Interviewer: The target is the MafI family immunity protein from Kribbella amoyensis: MWWRKRTGSARTPGRVDKVGWDDLLGRLRAVVLDVEASLAPERVQTIWELIDVGEPGIALELLCANLDDLEIEISSSTFTAIKAAGLTMQVDPSYWEVLQVAER

The starting nanobody, numbered sequentially, is: QVQLVESGGGLVRTGGSLRLSCAASGSIGGFVAKKWYRQAPGLQREWIATIFSNGVVTYASSVEGRFTGSRENEETVYLYLNNLEPEDTAVYYCEVLGYRTFRNYWGQGTQVTVSS

Designer: All structures and binding effects here are computed predictions, not laboratory measurements.

Interviewer: What happens in the first trial, changing the nanobody's valine 56 to tryptophan and phenylalanine 102 to methionine?

Designer: Val56 in CDR2 rests on target Val53. Phe102 in CDR3 covers target Glu61, Leu62, Ala65 and Tyr95, and its backbone hydrogen-bonds to Arg43. The pair is expected to reduce affinity greatly. No reliable pose emerges, and neither substitution can be singled out.

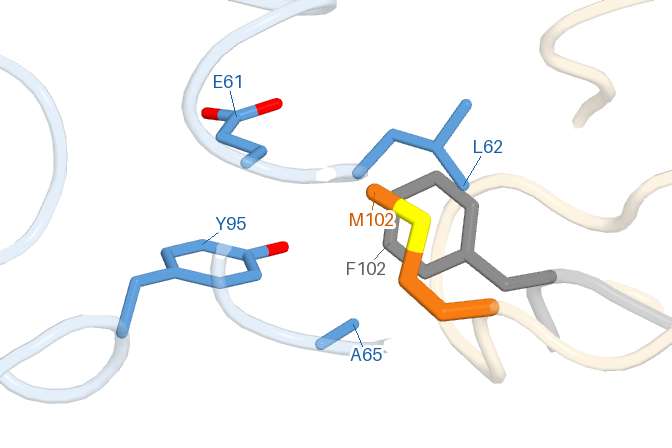
Phenylalanine 102 (gray) to methionine (orange), with target Glu61, Leu62, Ala65 and Tyr95 (blue). Each close-up shows one of several predicted models, with close polar atoms joined by dashes; the discussion ignores those that don't recur across predictions.

Interviewer: And leucine 97 to proline?

Designer: Leu97 in CDR3 meets target Leu62. The modelled interaction gets much weaker, with no dependable placement. Proline may distort the loop's base while removing a hydrophobic contact.

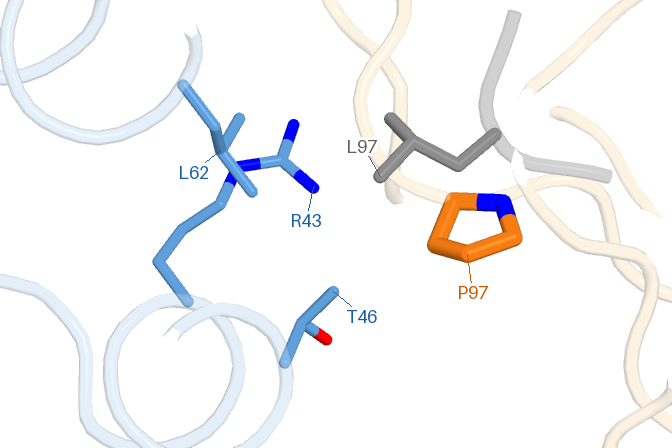
Leucine 97 to proline, overlaid on the earlier pose, with target Arg43, Thr46 and Leu62.

Interviewer: What about phenylalanine 52 to alanine?

Designer: Phe52 in CDR2 lies across Glu49, Leu50 and Val53 on a target helix. This is expected to reduce affinity sharply, and the docking becomes uncertain. A methyl group probably cannot cover that surface.

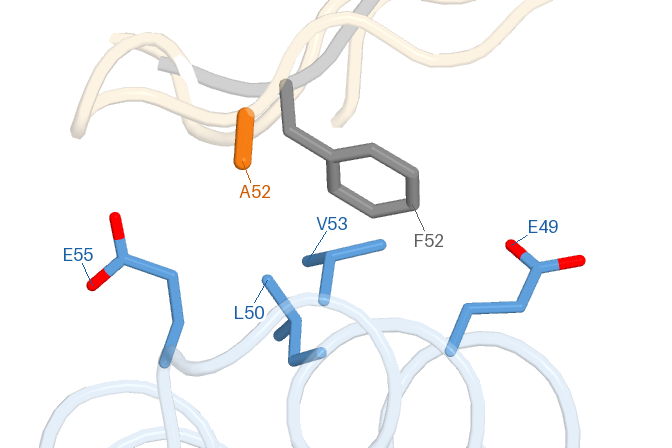
Phenylalanine 52 to alanine, with target Glu49, Leu50 and Val53.

Interviewer: Glycine 29 to serine, with threonine 58 to valine?

Designer: Gly29 in CDR1 has no stable contact, while Thr58 in CDR2 grazes target Val53. The modelled interaction gets weaker. Contacts at both positions are unchanged, but binder Asn54 loses its hydrogen bond to target Glu55, suggesting an indirect effect.

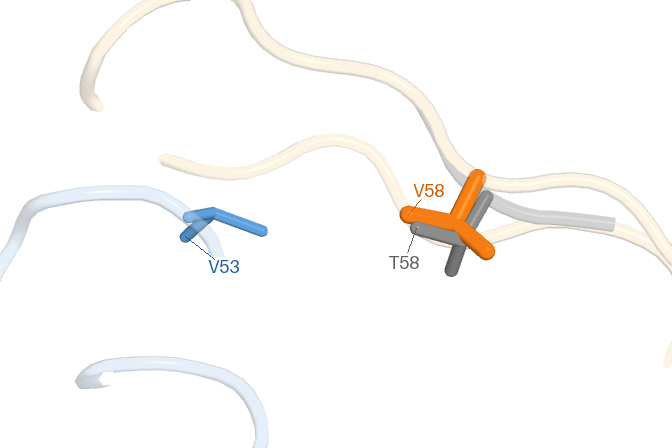
Threonine 58 to valine, with target Val53.

Interviewer: How about threonine 58 to glycine and asparagine 104 to arginine?

Designer: Thr58 brushes target Val53, and Asn104 in CDR3 hydrogen-bonds to target Arg43. The modelled interaction gets far weaker, leaving no trustworthy pose. A looser backbone or repulsion between the arginines could contribute.

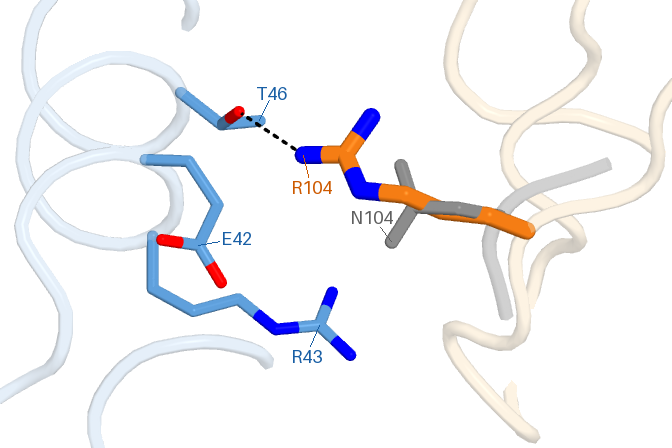
Asparagine 104 to arginine, with target Glu42, Arg43 and Thr46.

Interviewer: What does phenylalanine 52 to leucine do?

Designer: It replaces the ring over target Glu49, Leu50 and Val53, and is expected to reduce affinity greatly. No convincing complex forms, so hydrophobicity alone seems insufficient; the broad, flat ring probably matters.

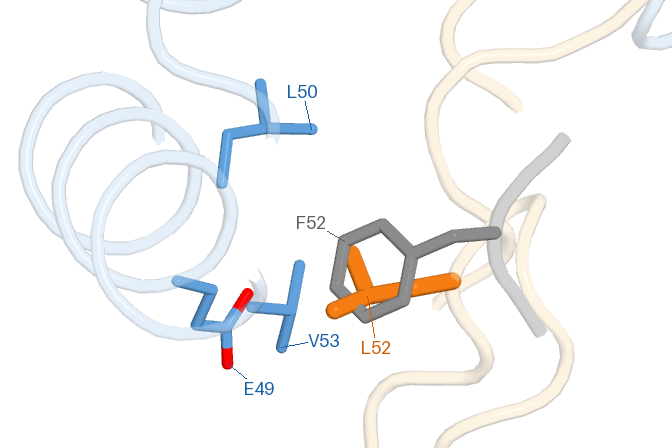
Phenylalanine 52 to leucine, with target Glu49, Leu50 and Val53.

Interviewer: And valine 32 to leucine?

Designer: Val32 in CDR1 nestles against target Leu50 and Ile58. The modelled interaction gets much weaker, without a reliable pose. This hydrophobic spot may be too tight for a longer side chain.

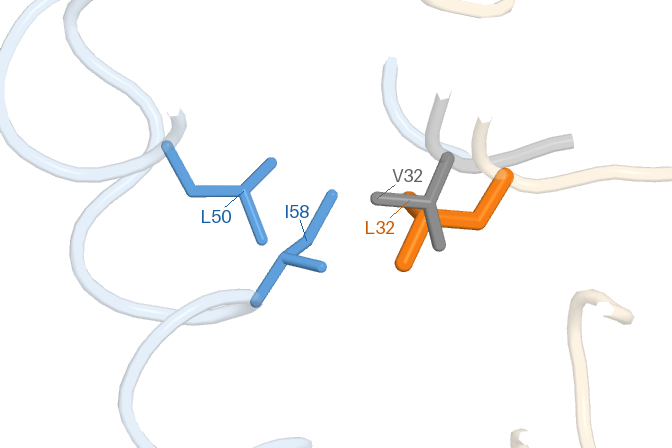
Valine 32 to leucine, with target Leu50 and Ile58.

Interviewer: What about tyrosine 99 to serine?

Designer: Tyr99 in CDR3 lies against target Ser9, Ile58 and Glu61, hydrogen-bonding to the glutamate. The substitution is expected to reduce affinity sharply. Serine holds no lasting contact, probably because its hydroxyl cannot reach as far.

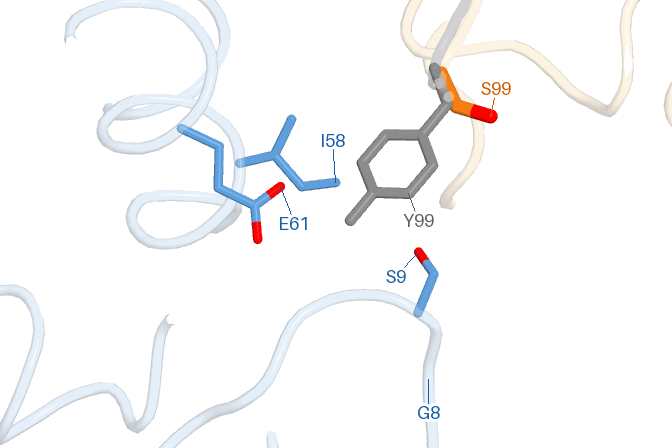
Tyrosine 99 to serine, with target Ser9, Ile58 and Glu61.

Interviewer: And tyrosine 99 to aspartate?

Designer: This replaces the same ring beside target Ile58 and Glu61. The modelled interaction gets weaker. In a shifted pose, binder Asp99 and Glu95 form salt bridges with target Arg6 and Arg43, respectively, while binder Phe102 and Asn104 lose their hydrogen bonds to Arg43. The new charge pairs apparently compensate only partly.

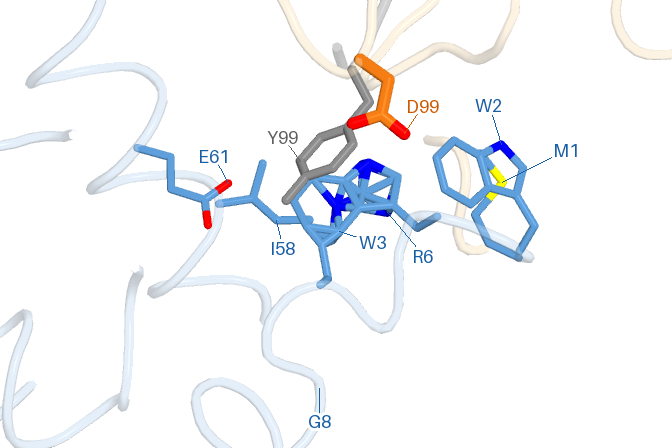
Tyrosine 99 to aspartate, with target Arg6, Ile58 and Glu61.

Interviewer: Phenylalanine 52 to alanine, together with tyrosine 99 to phenylalanine?

Designer: Phe52 covers the target helix around Leu50, and Tyr99 bonds to target Glu61. The modelled interaction gets far weaker, with no settled pose. Ala52 did that alone, so this says little about losing the tyrosine hydroxyl.

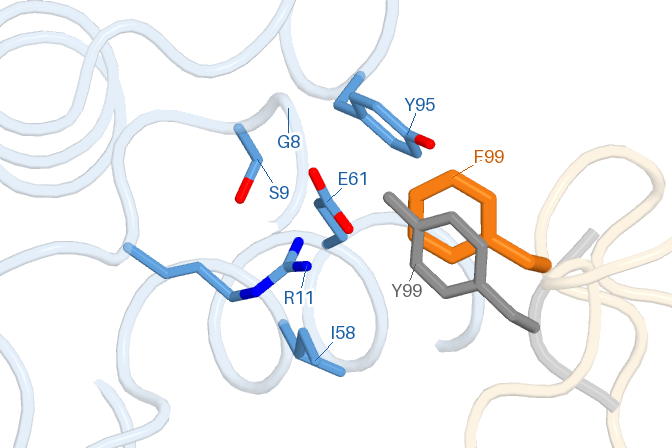
Tyrosine 99 to phenylalanine, with target Ser9, Ile58 and Glu61.

Interviewer: What of serine 53 to aspartate and threonine 58 to serine?

Designer: Binder Ser53 in CDR2 skims target Glu55 and Ile58, and Thr58 skims target Val53. The pair is expected to reduce affinity greatly. The pose moves: Asp53 has no stable contact, Ser58 grazes target Glu49, and binder Thr50 hydrogen-bonds to that glutamate. Binder Lys35 loses its salt bridge to Glu49, and Asn54 its bond to target Val53 and packing against Glu55. Repulsion between Asp53 and Glu55 is one plausible cause.

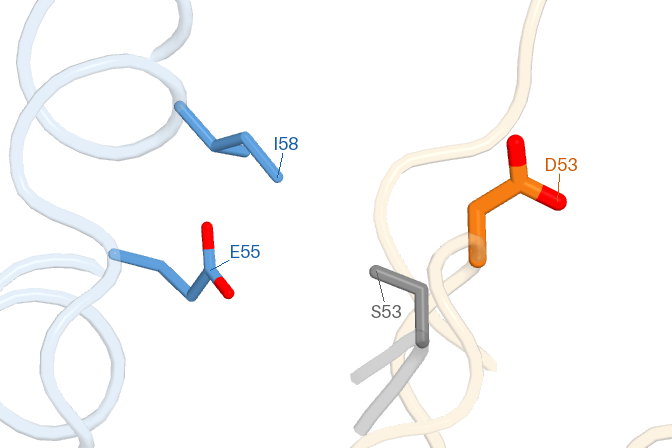
Serine 53 to aspartate, with target Glu55 and Ile58.

Interviewer: Tyrosine 99 to proline, plus asparagine 104 to arginine?

Designer: The originals hydrogen-bond to target Glu61 and Arg43, respectively. The modelled interaction gets weaker. Pro99 has no consistent partner, while Arg104 forms a salt bridge with target Glu42 but presses against the like-charged Arg43. Binder Arg100 gains a backbone hydrogen bond to target Tyr95, and Phe102 trades its Arg43 bond for contact with target Ile58. The gains seemingly cannot cover the losses.

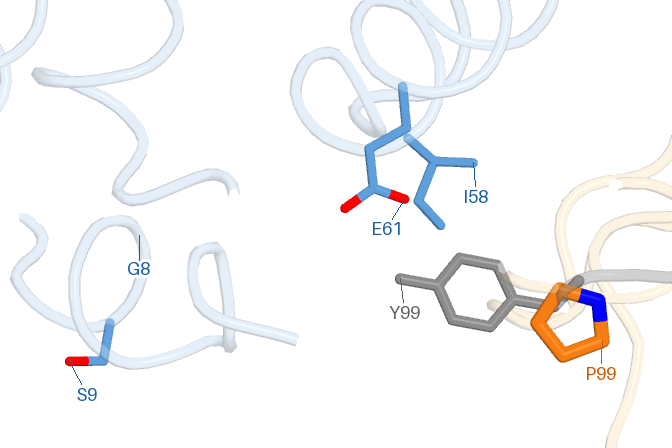
Tyrosine 99 to proline, with target Ser9, Ile58 and Glu61.

Interviewer: How does phenylalanine 52 to aspartate fare?

Designer: With the ring on target Glu49, Leu50 and Val53 replaced, the modelled interaction gets much weaker. No credible pose remains; a carboxylate probably suits neither the hydrophobic residues nor the glutamate.

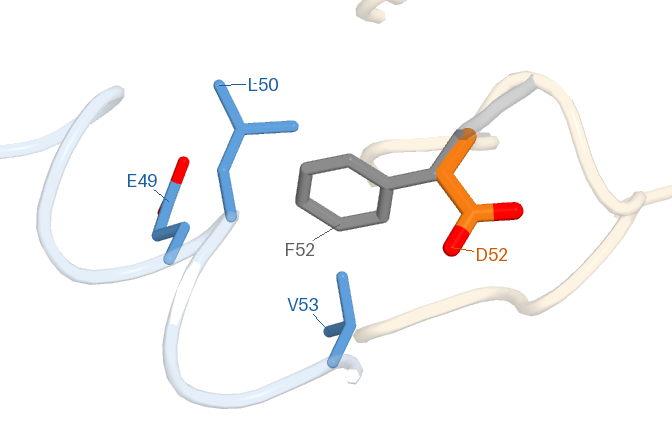
Phenylalanine 52 to aspartate, overlaid on the earlier pose, with target Glu49, Leu50 and Val53.

Interviewer: And phenylalanine 52 to tyrosine, with tyrosine 99 to serine?

Designer: Phe52 touches target Glu49, Leu50 and Val53; Tyr99 touches target Ser9, Ile58 and Glu61. This is expected to reduce affinity. The pose shifts and Ser99 lacks stable contacts, but Tyr52 keeps the packing and hydrogen-bonds to Glu49. The loss is smaller than with Ser99 alone, suggesting Tyr52 helps in that setting.

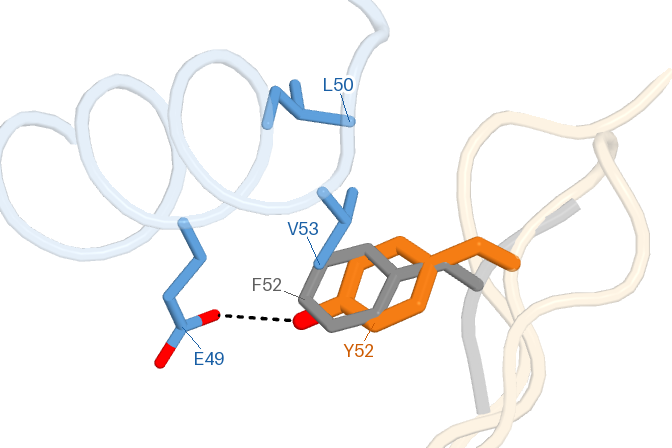
Phenylalanine 52 to tyrosine, with target Glu49, Leu50 and Val53.

Interviewer: What about threonine 58 to arginine?

Designer: Thr58 grazes target Val53 in the starting design, still the running best. The modelled interaction gets stronger, and Arg58 is carried forward. The pose shifts, with arginine lightly touching target Asp52 and Val53. Its positive charge may suit this acidic area, though no salt bridge appears.

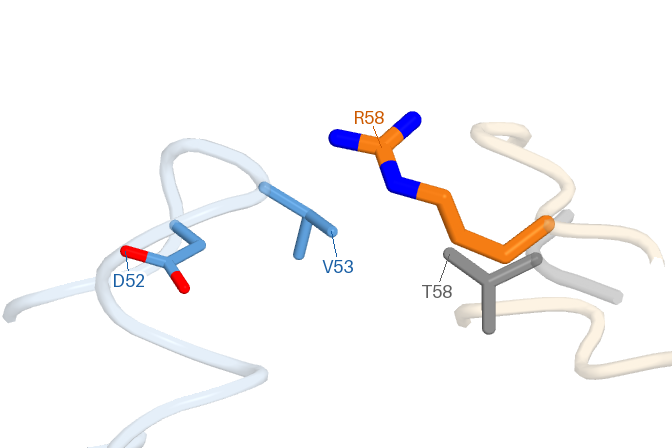
Threonine 58 to arginine, with target Asp52 and Val53.

Interviewer: On that design, asparagine 54 to aspartate?

Designer: Asn54 in CDR2 hydrogen-bonds to target Glu55 and the backbone of target Val53. The substitution is expected to reduce affinity greatly and is dropped. The placement becomes unreliable, plausibly because aspartate removes a hydrogen-bond donor and puts negative charge beside Glu55.

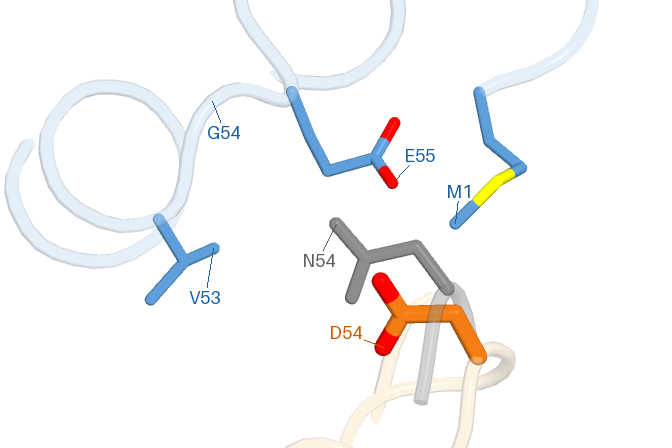
Asparagine 54 to aspartate, with target Val53, Gly54 and Glu55.

Interviewer: And glycine 98 to alanine?

Designer: Gly98 in CDR3 has no persistent target contact. The substitution is expected to enhance affinity and joins the running best. Alanine has none either, so contacts don't explain the gain; it may stiffen the loop.

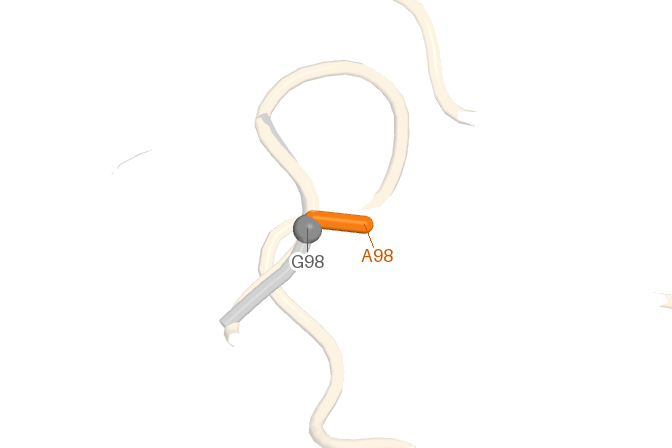
Glycine 98 to alanine, with no target residue near enough to draw.

Interviewer: What about alanine 33 to asparagine, with valine 56 to serine?

Designer: Ala33 in CDR1 lacks stable contacts, and Val56 rests on target Val53. The modelled interaction gets stronger, so both substitutions stay. Asn33 brushes target Thr46, Ser56 still meets Val53, and binder Lys35 loses its salt bridge with target Glu49. These contacts offer no clear explanation, and neither substitution can be credited alone.

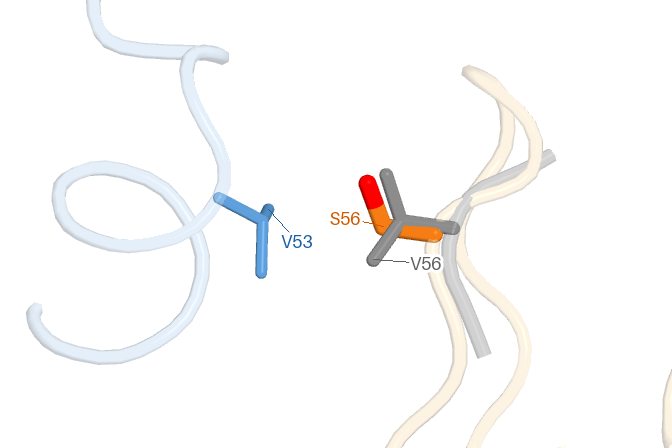
Valine 56 to serine, with target Val53.

Interviewer: Which design is best overall?

Designer: The one carrying Asn33, Ser56, Arg58 and Ala98, whose modelled interaction is far stronger than the starting design's: QVQLVESGGGLVRTGGSLRLSCAASGSIGGFVNKKWYRQAPGLQREWIATIFSNGSVRYASSVEGRFTGSRENEETVYLYLNNLEPEDTAVYYCEVLAYRTFRNYWGQGTQVTVSS

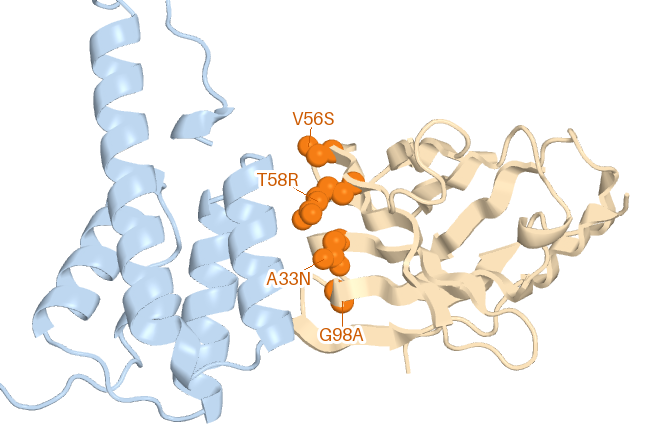
The final complex, with the target pale blue, the binder pale orange and changed side chains as orange spheres.

Interviewer: What does this target want from a binder?

Designer: The predictions favor close packing on its helices: compact Val32 against target Leu50 and Ile58, an aromatic ring at binder position 52 over target Glu49, Leu50 and Val53, and Tyr99 reaching target Ile58 and Glu61. The best design also keeps Phe102 over target Glu61, Leu62 and Ala65, and neutral amides at binder positions 54 and 104, bonding to the target's Val53 backbone and Arg43, respectively.

Around that core, they favor binder Arg58, Ala98, and Asn33 paired with Ser56. They disfavor losing the rings at 52 or 99, lengthening Val32 to leucine, proline at 97, and aspartate in CDR2 facing the target's Glu49 and Glu55.